# A helical minibinder against a Planctomycetota monooxygenase

The starting design, a 76-residue minibinder, laid its second and third helices against a largely helical face of an antibiotic biosynthesis monooxygenase from a Planctomycetota bacterium. All structures and binding outcomes here are computational estimates, and none has been measured.

Target: MRIIIAEMKAAPGKRAQLIDLLNGMLEPSRMEPGCISYRYFFSSEDPDLVHFYEQWQNQAAIDEHFASDHFRDLGVRIPDLIISGPDIRIYDAAPVEPAIS

Starting binder: SEEELLEYYLSLAREMAKELSPSALFIAATFLLEEFKRELRERREGVDEEEVSRLVKRFFERAHDIYREAVEKAKQ

This is the structural model for those sequences.
């Protein structure tokens, strides 16, 4: 299983537009066969700071996600809406306790 | 020119796509984008932030086409 953590900060006055763009990613990404979970959060300390938390089956699933039309649209539009990021980090991860028998 | 610089960085991405896995190519393309942005901003001959943004979007679109092809090829 792979985990993606992506961090970005909304540009001044662009938070609502950024939210609209990111919301458009939710359903298309979750419909991808390799997507386990996909969501974003705001920082309680900085209302403009956004983190995505994503779980993917494997690297091939991530490759398909990054190649998708919805990821392409995100990449074209997001530079105008943020002042930092996106900082994308990918982790190879497994539960430390058995979650599946 | 800015267009020549754009084509130069895209040619690097195309060469890297011949040998890199999709995941490695994605990482390499992000470094190429940052280097392209840096060189655009170091030019003193009238490149403003609106033009930087437009050229960055063009780089992203074209580099993504290269990346998508690499992902498709890797499935075979």
């Amino acid at each position: 299983m792979r985990i993606i953590i992506a961090e970005m900060k909304a540009a001044p006055g662009k938070r609502a537009q950024l939210i609209d763009l990111l919301n458009g990613m939710l359903e298309p990404s979750r419909m991808e066969p390799g997507c386990i979970s996909y969501r974003y959060f705001f920082s309680s300390e900085d209302p403009d700071l956004v983190h995505f938390y994503e779980q993917w089956q494997n690297q091939a699933a991530i490759d398909e996600h990054f190649a998708s039309d919805h990821f392409r649209d995100l990449g074209v539009r997001i530079p105008d809406l943020i002042i930092s990021g996106p900082d994308i980090r990918i982790y190879d991860a497994a539960p430390v306790e058995p979650a599946i028998s | 020119s800015e267009e020549e610089l754009l084509e130069y960085y895209l040619s690097l991405a195309r060469e890297m796509a011949k040998e890199l896995s999709p995941s490695a190519l994605f990482i390499a393309a992000t470094f190429l984008l940052e280097e392209f942005k840096r060189e655009l901003r170091e030019r003193r001959e009238g490149v403003d932030e609106e033009e930087v943004s437009r050229l960055v979007k063009r780089f992203f679109e074209r580099a993504h086409d290269i990346y998508r092809e690499a992902v498709e090829k890797a499935k075979q």

Binder helix 3 supplied most of the contacts, running from target D80 past R72 to E64, while helix 2 rested against target Q59, D63 and a hydrophobic patch. Each step edited the incumbent, the best design up to that point.

## Helix 3 and the hydrophobic patch

The first step combined E61Q, H64V and Y67K. Binder E61 had touched target R72 and V76, while H64 and Y67 hydrogen-bonded to the target backbone at F66 and D63, respectively. Predicted binding fell sharply, leaving no reliable pose. Losing those backbone bonds was a plausible cause.

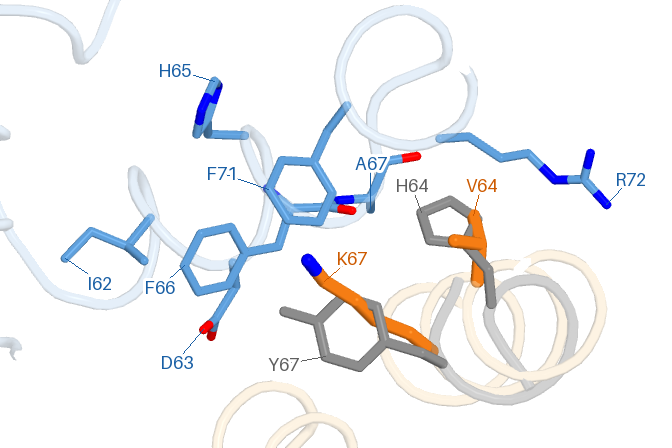
H64V and Y67K overlaid on the earlier pose near target D63, F66 and R72, with old side chains gray, new ones orange and target residues blue. Here and below, any dashes link polar atoms that lie close in one sampled model; only those that persist from model to model count as bonds in the text.

Next came K57N, H64W and V71A. Binder K57 had paired with target D80, H64 lay against target A67 and R72, and V71 against target D63 and A67. The set was predicted to diminish binding greatly, and placement became uncertain. Tryptophan may have been unable to reproduce histidine's fit.

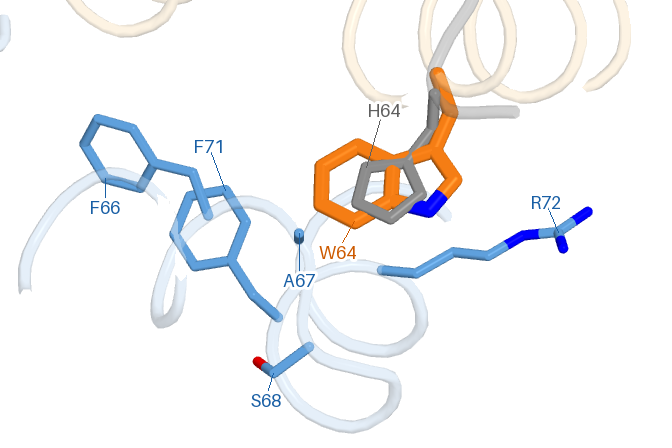
H64W beside target F66, A67 and R72.

F60L, D65E and Y67T changed a ring lying on target R72, G75 and V76, a salt bridge to target R72, and the tyrosine on target F66 and A67. Modelled binding dropped steeply. Binder L60 and T67 only grazed the target and E65 made no lasting contact, so lost packing probably outweighed some gains along helix 2.

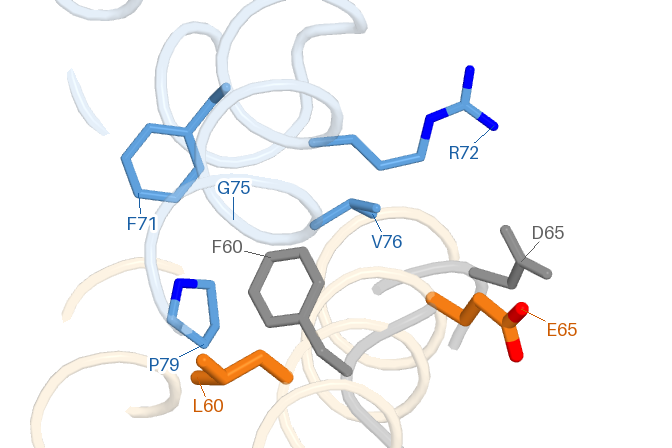
F60L and D65E near target R72, G75 and V76.

S23I, H64S and Y67F replaced a serine touching target Q59 and the residues bonded to the target backbone at F66 and D63. A large loss of binding was predicted, with no dependable pose. Phenylalanine lacks tyrosine's hydroxyl, and serine may have fallen short of histidine's partner.

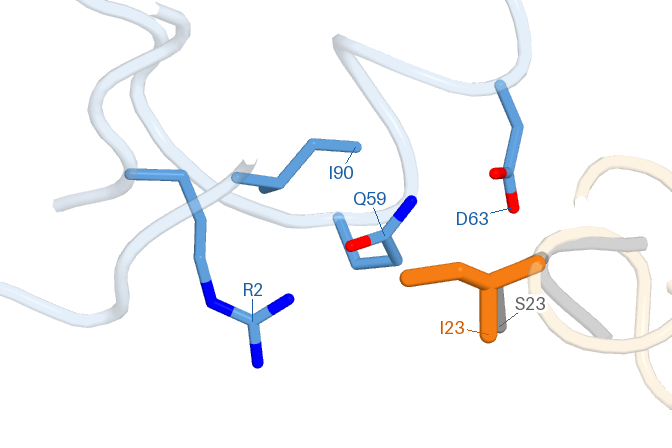
S23I overlaid on the earlier pose near target Q59, D63 and I90.

F26V, K57M and H64M altered the ring on target F66, F71 and I88, the bridge to target D80, and the backbone-bonded histidine. They were predicted to diminish binding severely, and no clear complex emerged. Neither methionine could be expected to replace the polar contact it removed.

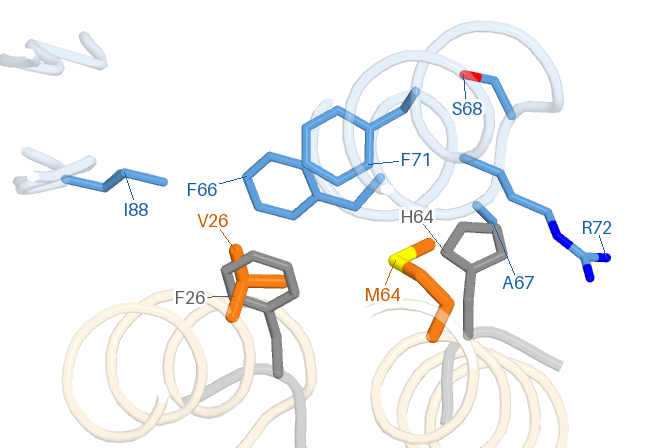
H64M and F26V around target F66, F71 and I88.

## Helix 2 and the edges of the site

S23A, F26M and E34M all lay in helix 2, where S23 had touched target Q59, F26 filled the hydrophobic patch, and E34 had no stable partner. The trio was predicted to boost binding and became the incumbent. Binder M26 kept target F66 and F71, M34 reached target G85, and I27 met target I90. Binder K37 also bonded to the target backbone at P79 and I82. Broader engagement of helix 2 probably helped, though no edit could be credited alone.

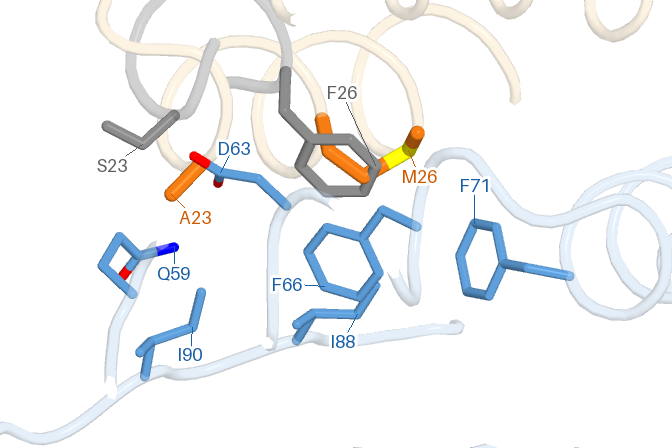
F26M and S23A near target Q59, F66 and F71.

E2P, L33S and K57Q changed a residue outside the interface, a leucine on target P79, and the lysine at target V76 and D80. Predicted binding improved, and all three were carried forward. Binder Q57 hydrogen-bonded to target D80, and although S33 only brushed target P79, M34 settled onto it and T30 onto target P86. This repacking may have outweighed the loss of polar contacts to target R72.

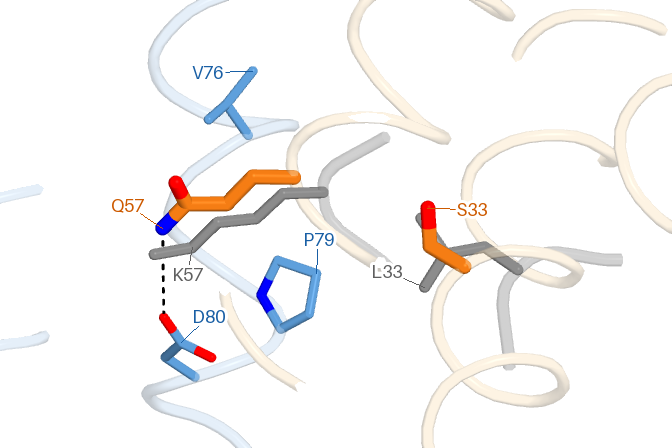
K57Q and L33S beside target V76, P79 and D80.

A13V, M34R and Q57K involved a noncontacting alanine, the methionine on target P79 and I82, and the glutamine at target D80. Computed binding hardly moved, so the incumbent stayed. Binder R34 and K57 formed salt bridges to target D87 and D80, perhaps offset by binder T30 losing target P86 and K37 losing target I82.

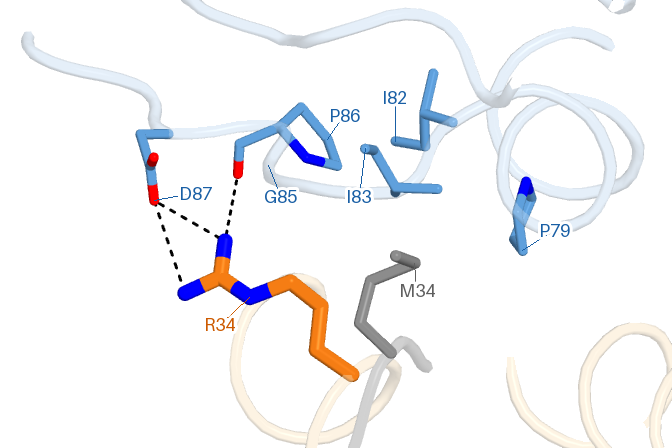
M34R near target G85, P86 and D87.

A23E, Y67H and V71F replaced two residues that skimmed target D63 and the tyrosine bonded to its backbone. They were predicted to diminish binding. Binder E23 paired with target R2, H67 kept the backbone bond, and F71 added packing. However, E23 sat near the like charge of target D63, and binder K75 lost target E64, either of which could have cost more.

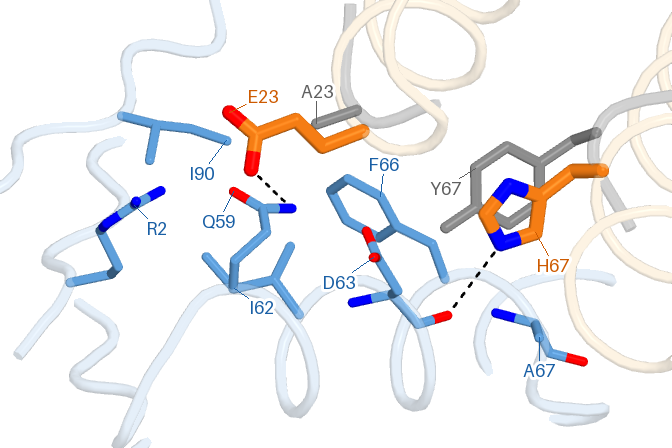
A23E and Y67H near target R2, D63 and F66.

A23D, K37L and R68H changed the lightly touching alanine, the lysine bonded to target P79 and I82, and the arginine holding target A67 and D69. Expected binding fell a long way. Binder D23 and L37 found packing, but the polar contacts at 37 and 68 vanished, as did those of binder Q57 and K75, which likely explained the loss.

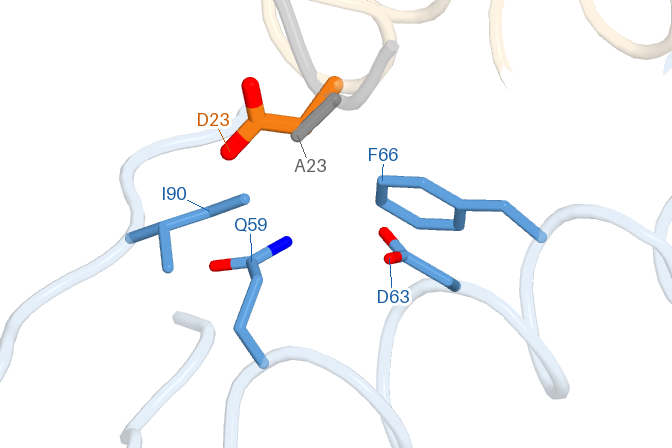
A23D among target D63, F66 and I90.

A23L, M34E and K75M edited that same alanine, the methionine on target P79 and I82, and the bridge to target E64. The result was much weaker predicted binding. Binder L23 gained packing and M75 still touched target E64, but E34 merely skimmed target G85. The lost salt bridge and looser hold on the target loop were likely contributors.

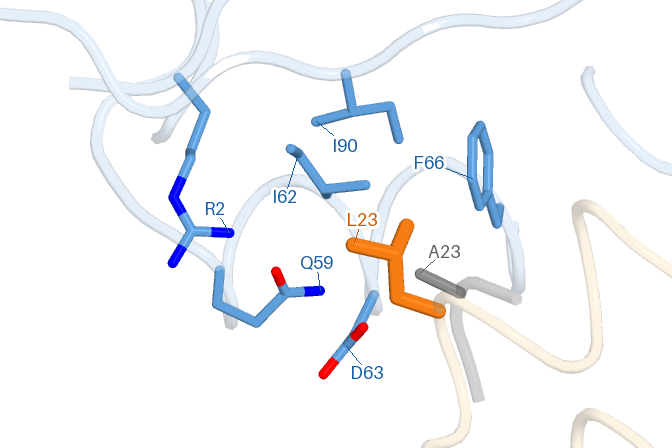
A23L beside target Q59, F66 and I90.

## The middle of helix 3

Q57F, E61P and Y67I replaced partners of target D80, R72 and D63, respectively. They were predicted to diminish binding markedly. Binder F57 and P61 lay against target V76, but the hydrogen bonds from 57 and 67 disappeared, and I67 scarcely reached target F66. Proline may also have strained the helix.

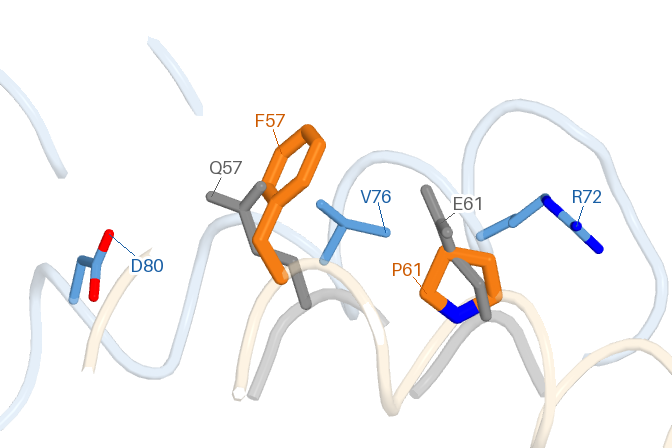
Q57F and E61P near target R72, V76 and D80.

F60Y, H64N and K75R altered the ring over target G75, the bond to target F66, and the bridge to target E64. Modelled binding collapsed, with no trustworthy pose. Even related side chains may have had the wrong shape or reach here.

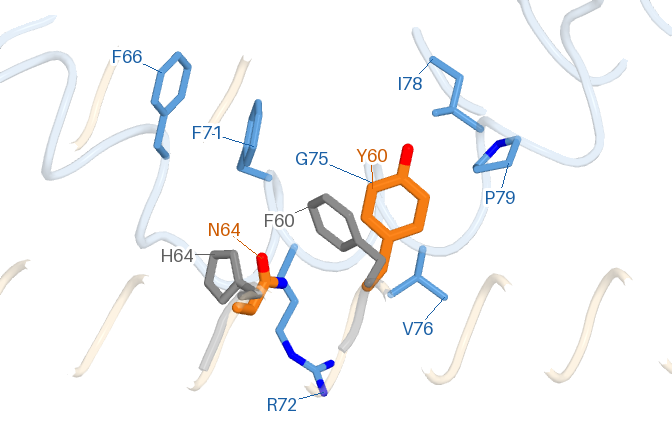
F60Y and H64N overlaid on the earlier pose near target F66, R72 and G75.

A23G, F60E and H64I changed the alanine near target Q59 and both rings touching target R72. Predicted binding was far poorer, and the binder could not be placed reliably. Charge on a nonpolar surface and a missing backbone bond were both plausible penalties.

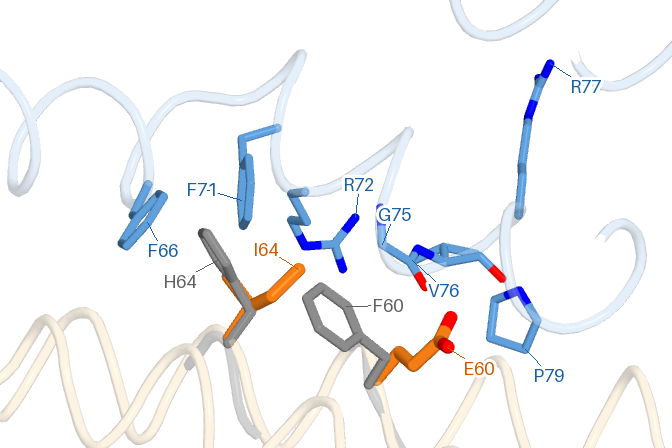
H64I and F60E overlaid on the earlier pose near target F66, R72 and V76.

Q57N, F60M and E61R reworked the stretch facing target R72, V76 and D80. This was predicted to diminish binding heavily and left the pose unresolved. Binder R61 may have repelled target R72, while methionine lacked phenylalanine's flat face.

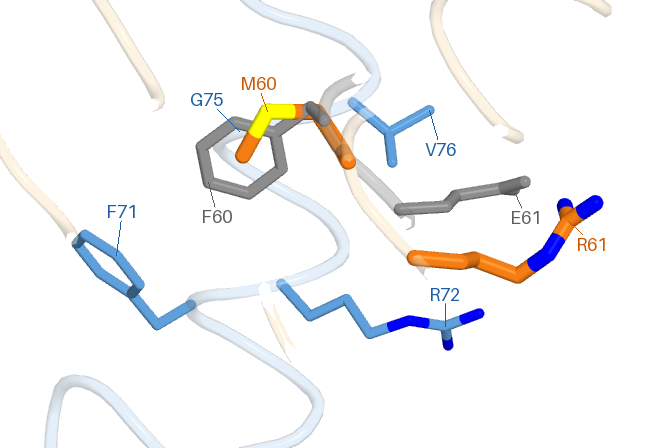
F60M and E61R beside target R72, G75 and V76.

## Helix 1 and the loop-facing side of helix 2

L12E and M16L, both away from the target, came with S33A at the fringe of target P79. Predicted binding was essentially unchanged, and the incumbent remained. Binder A33 touched that proline just as lightly, suggesting that serine's hydroxyl mattered little.

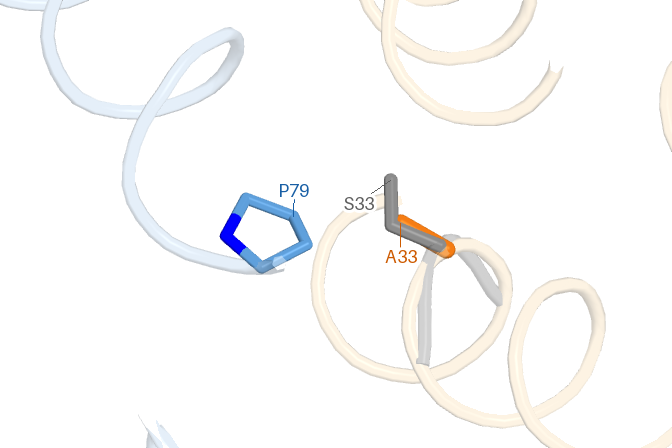
S33A next to target P79.

Y9F and S11D, also outside the interface, accompanied T30I, where threonine had rested on target P86. Computed binding held level, and the edits were not kept. Isoleucine made the same contact, probably because it shares threonine's branched shape.

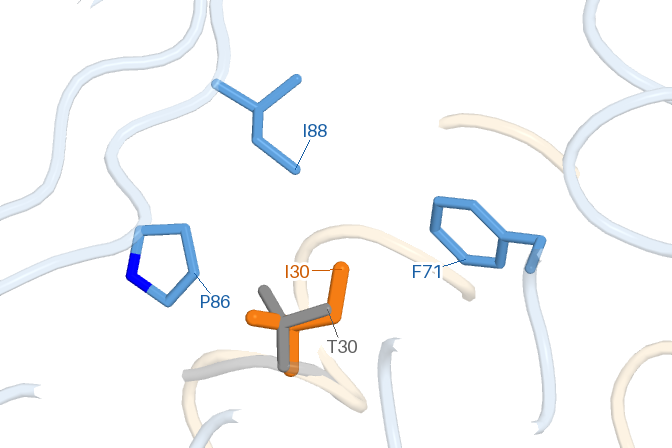
T30I near target F71, P86 and I88.

M26Y, S33E and F60L changed the methionine on target F66 and F71, the serine near target P79, and the ring over target G75. The prediction was a steep decline in binding, without a settled pose. Losing that ring was again a suspect, though the other edits could have contributed.

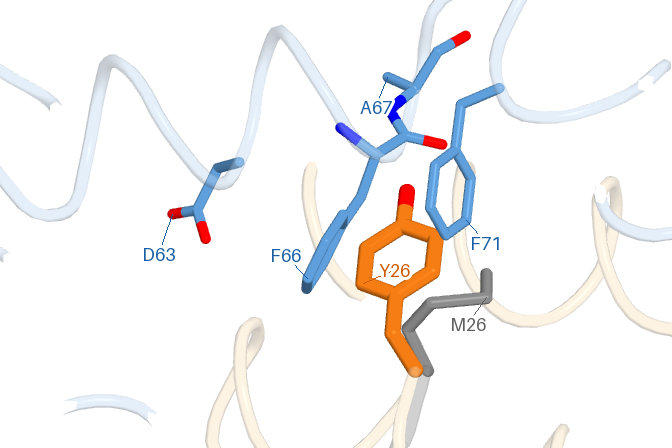
M26Y overlaid on the earlier pose near target F66 and F71.

I27M, M34E and K37W replaced the isoleucine on target I88 and I90 and both residues holding target P79 and I82. They were predicted to diminish binding greatly. Binder M27 kept only target I90, E34 grazed target G85, and W37 found no consistent partner, suggesting that helix 2 had lost its grip on the loop.

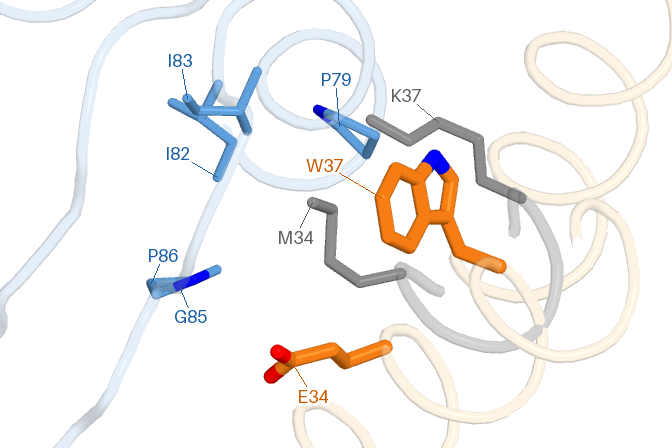
M34E and K37W near target P79, I82 and G85.

## The whole interface

The best design carried E2P, S23A, F26M, L33S, E34M and K57Q. It had a confidently modelled interface and was predicted to bind far better than the start.

Final binder: SPEELLEYYLSLAREMAKELSPAALMIAATFLSMEFKRELRERREGVDEEEVSRLVQRFFERAHDIYREAVEKAKQ

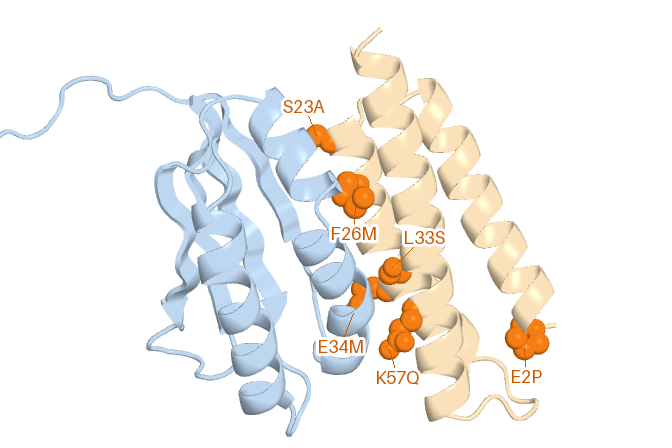
The final complex, with the target pale blue, the binder pale orange and side chains changed from the start as orange spheres.

On binder helix 3, the predictions favored phenylalanine at 60 over target G75 and V76, with histidine at 64 and tyrosine at 67 both packing and bonding to the target backbone. Every variant that altered one of these lost predicted binding, although other edits were always present. Polar contacts flanked this core: binder S53 and Q57 met target D80, while binder R68 and K75 paired with target D69 and E64.

On helix 2, they favored hydrophobic M26 and I27 against target F66, F71, I88 and I90, a branched residue at 30, methionine at 34, and lysine at 37 reaching the target backbone. Arginine at 34 and the helix 1 edits appeared tolerable. With the same caution about combined edits, the predictions argued against glutamate at binder position 34, acidic or bulky residues at 23, and trading the binder's interface lysines for hydrophobic side chains.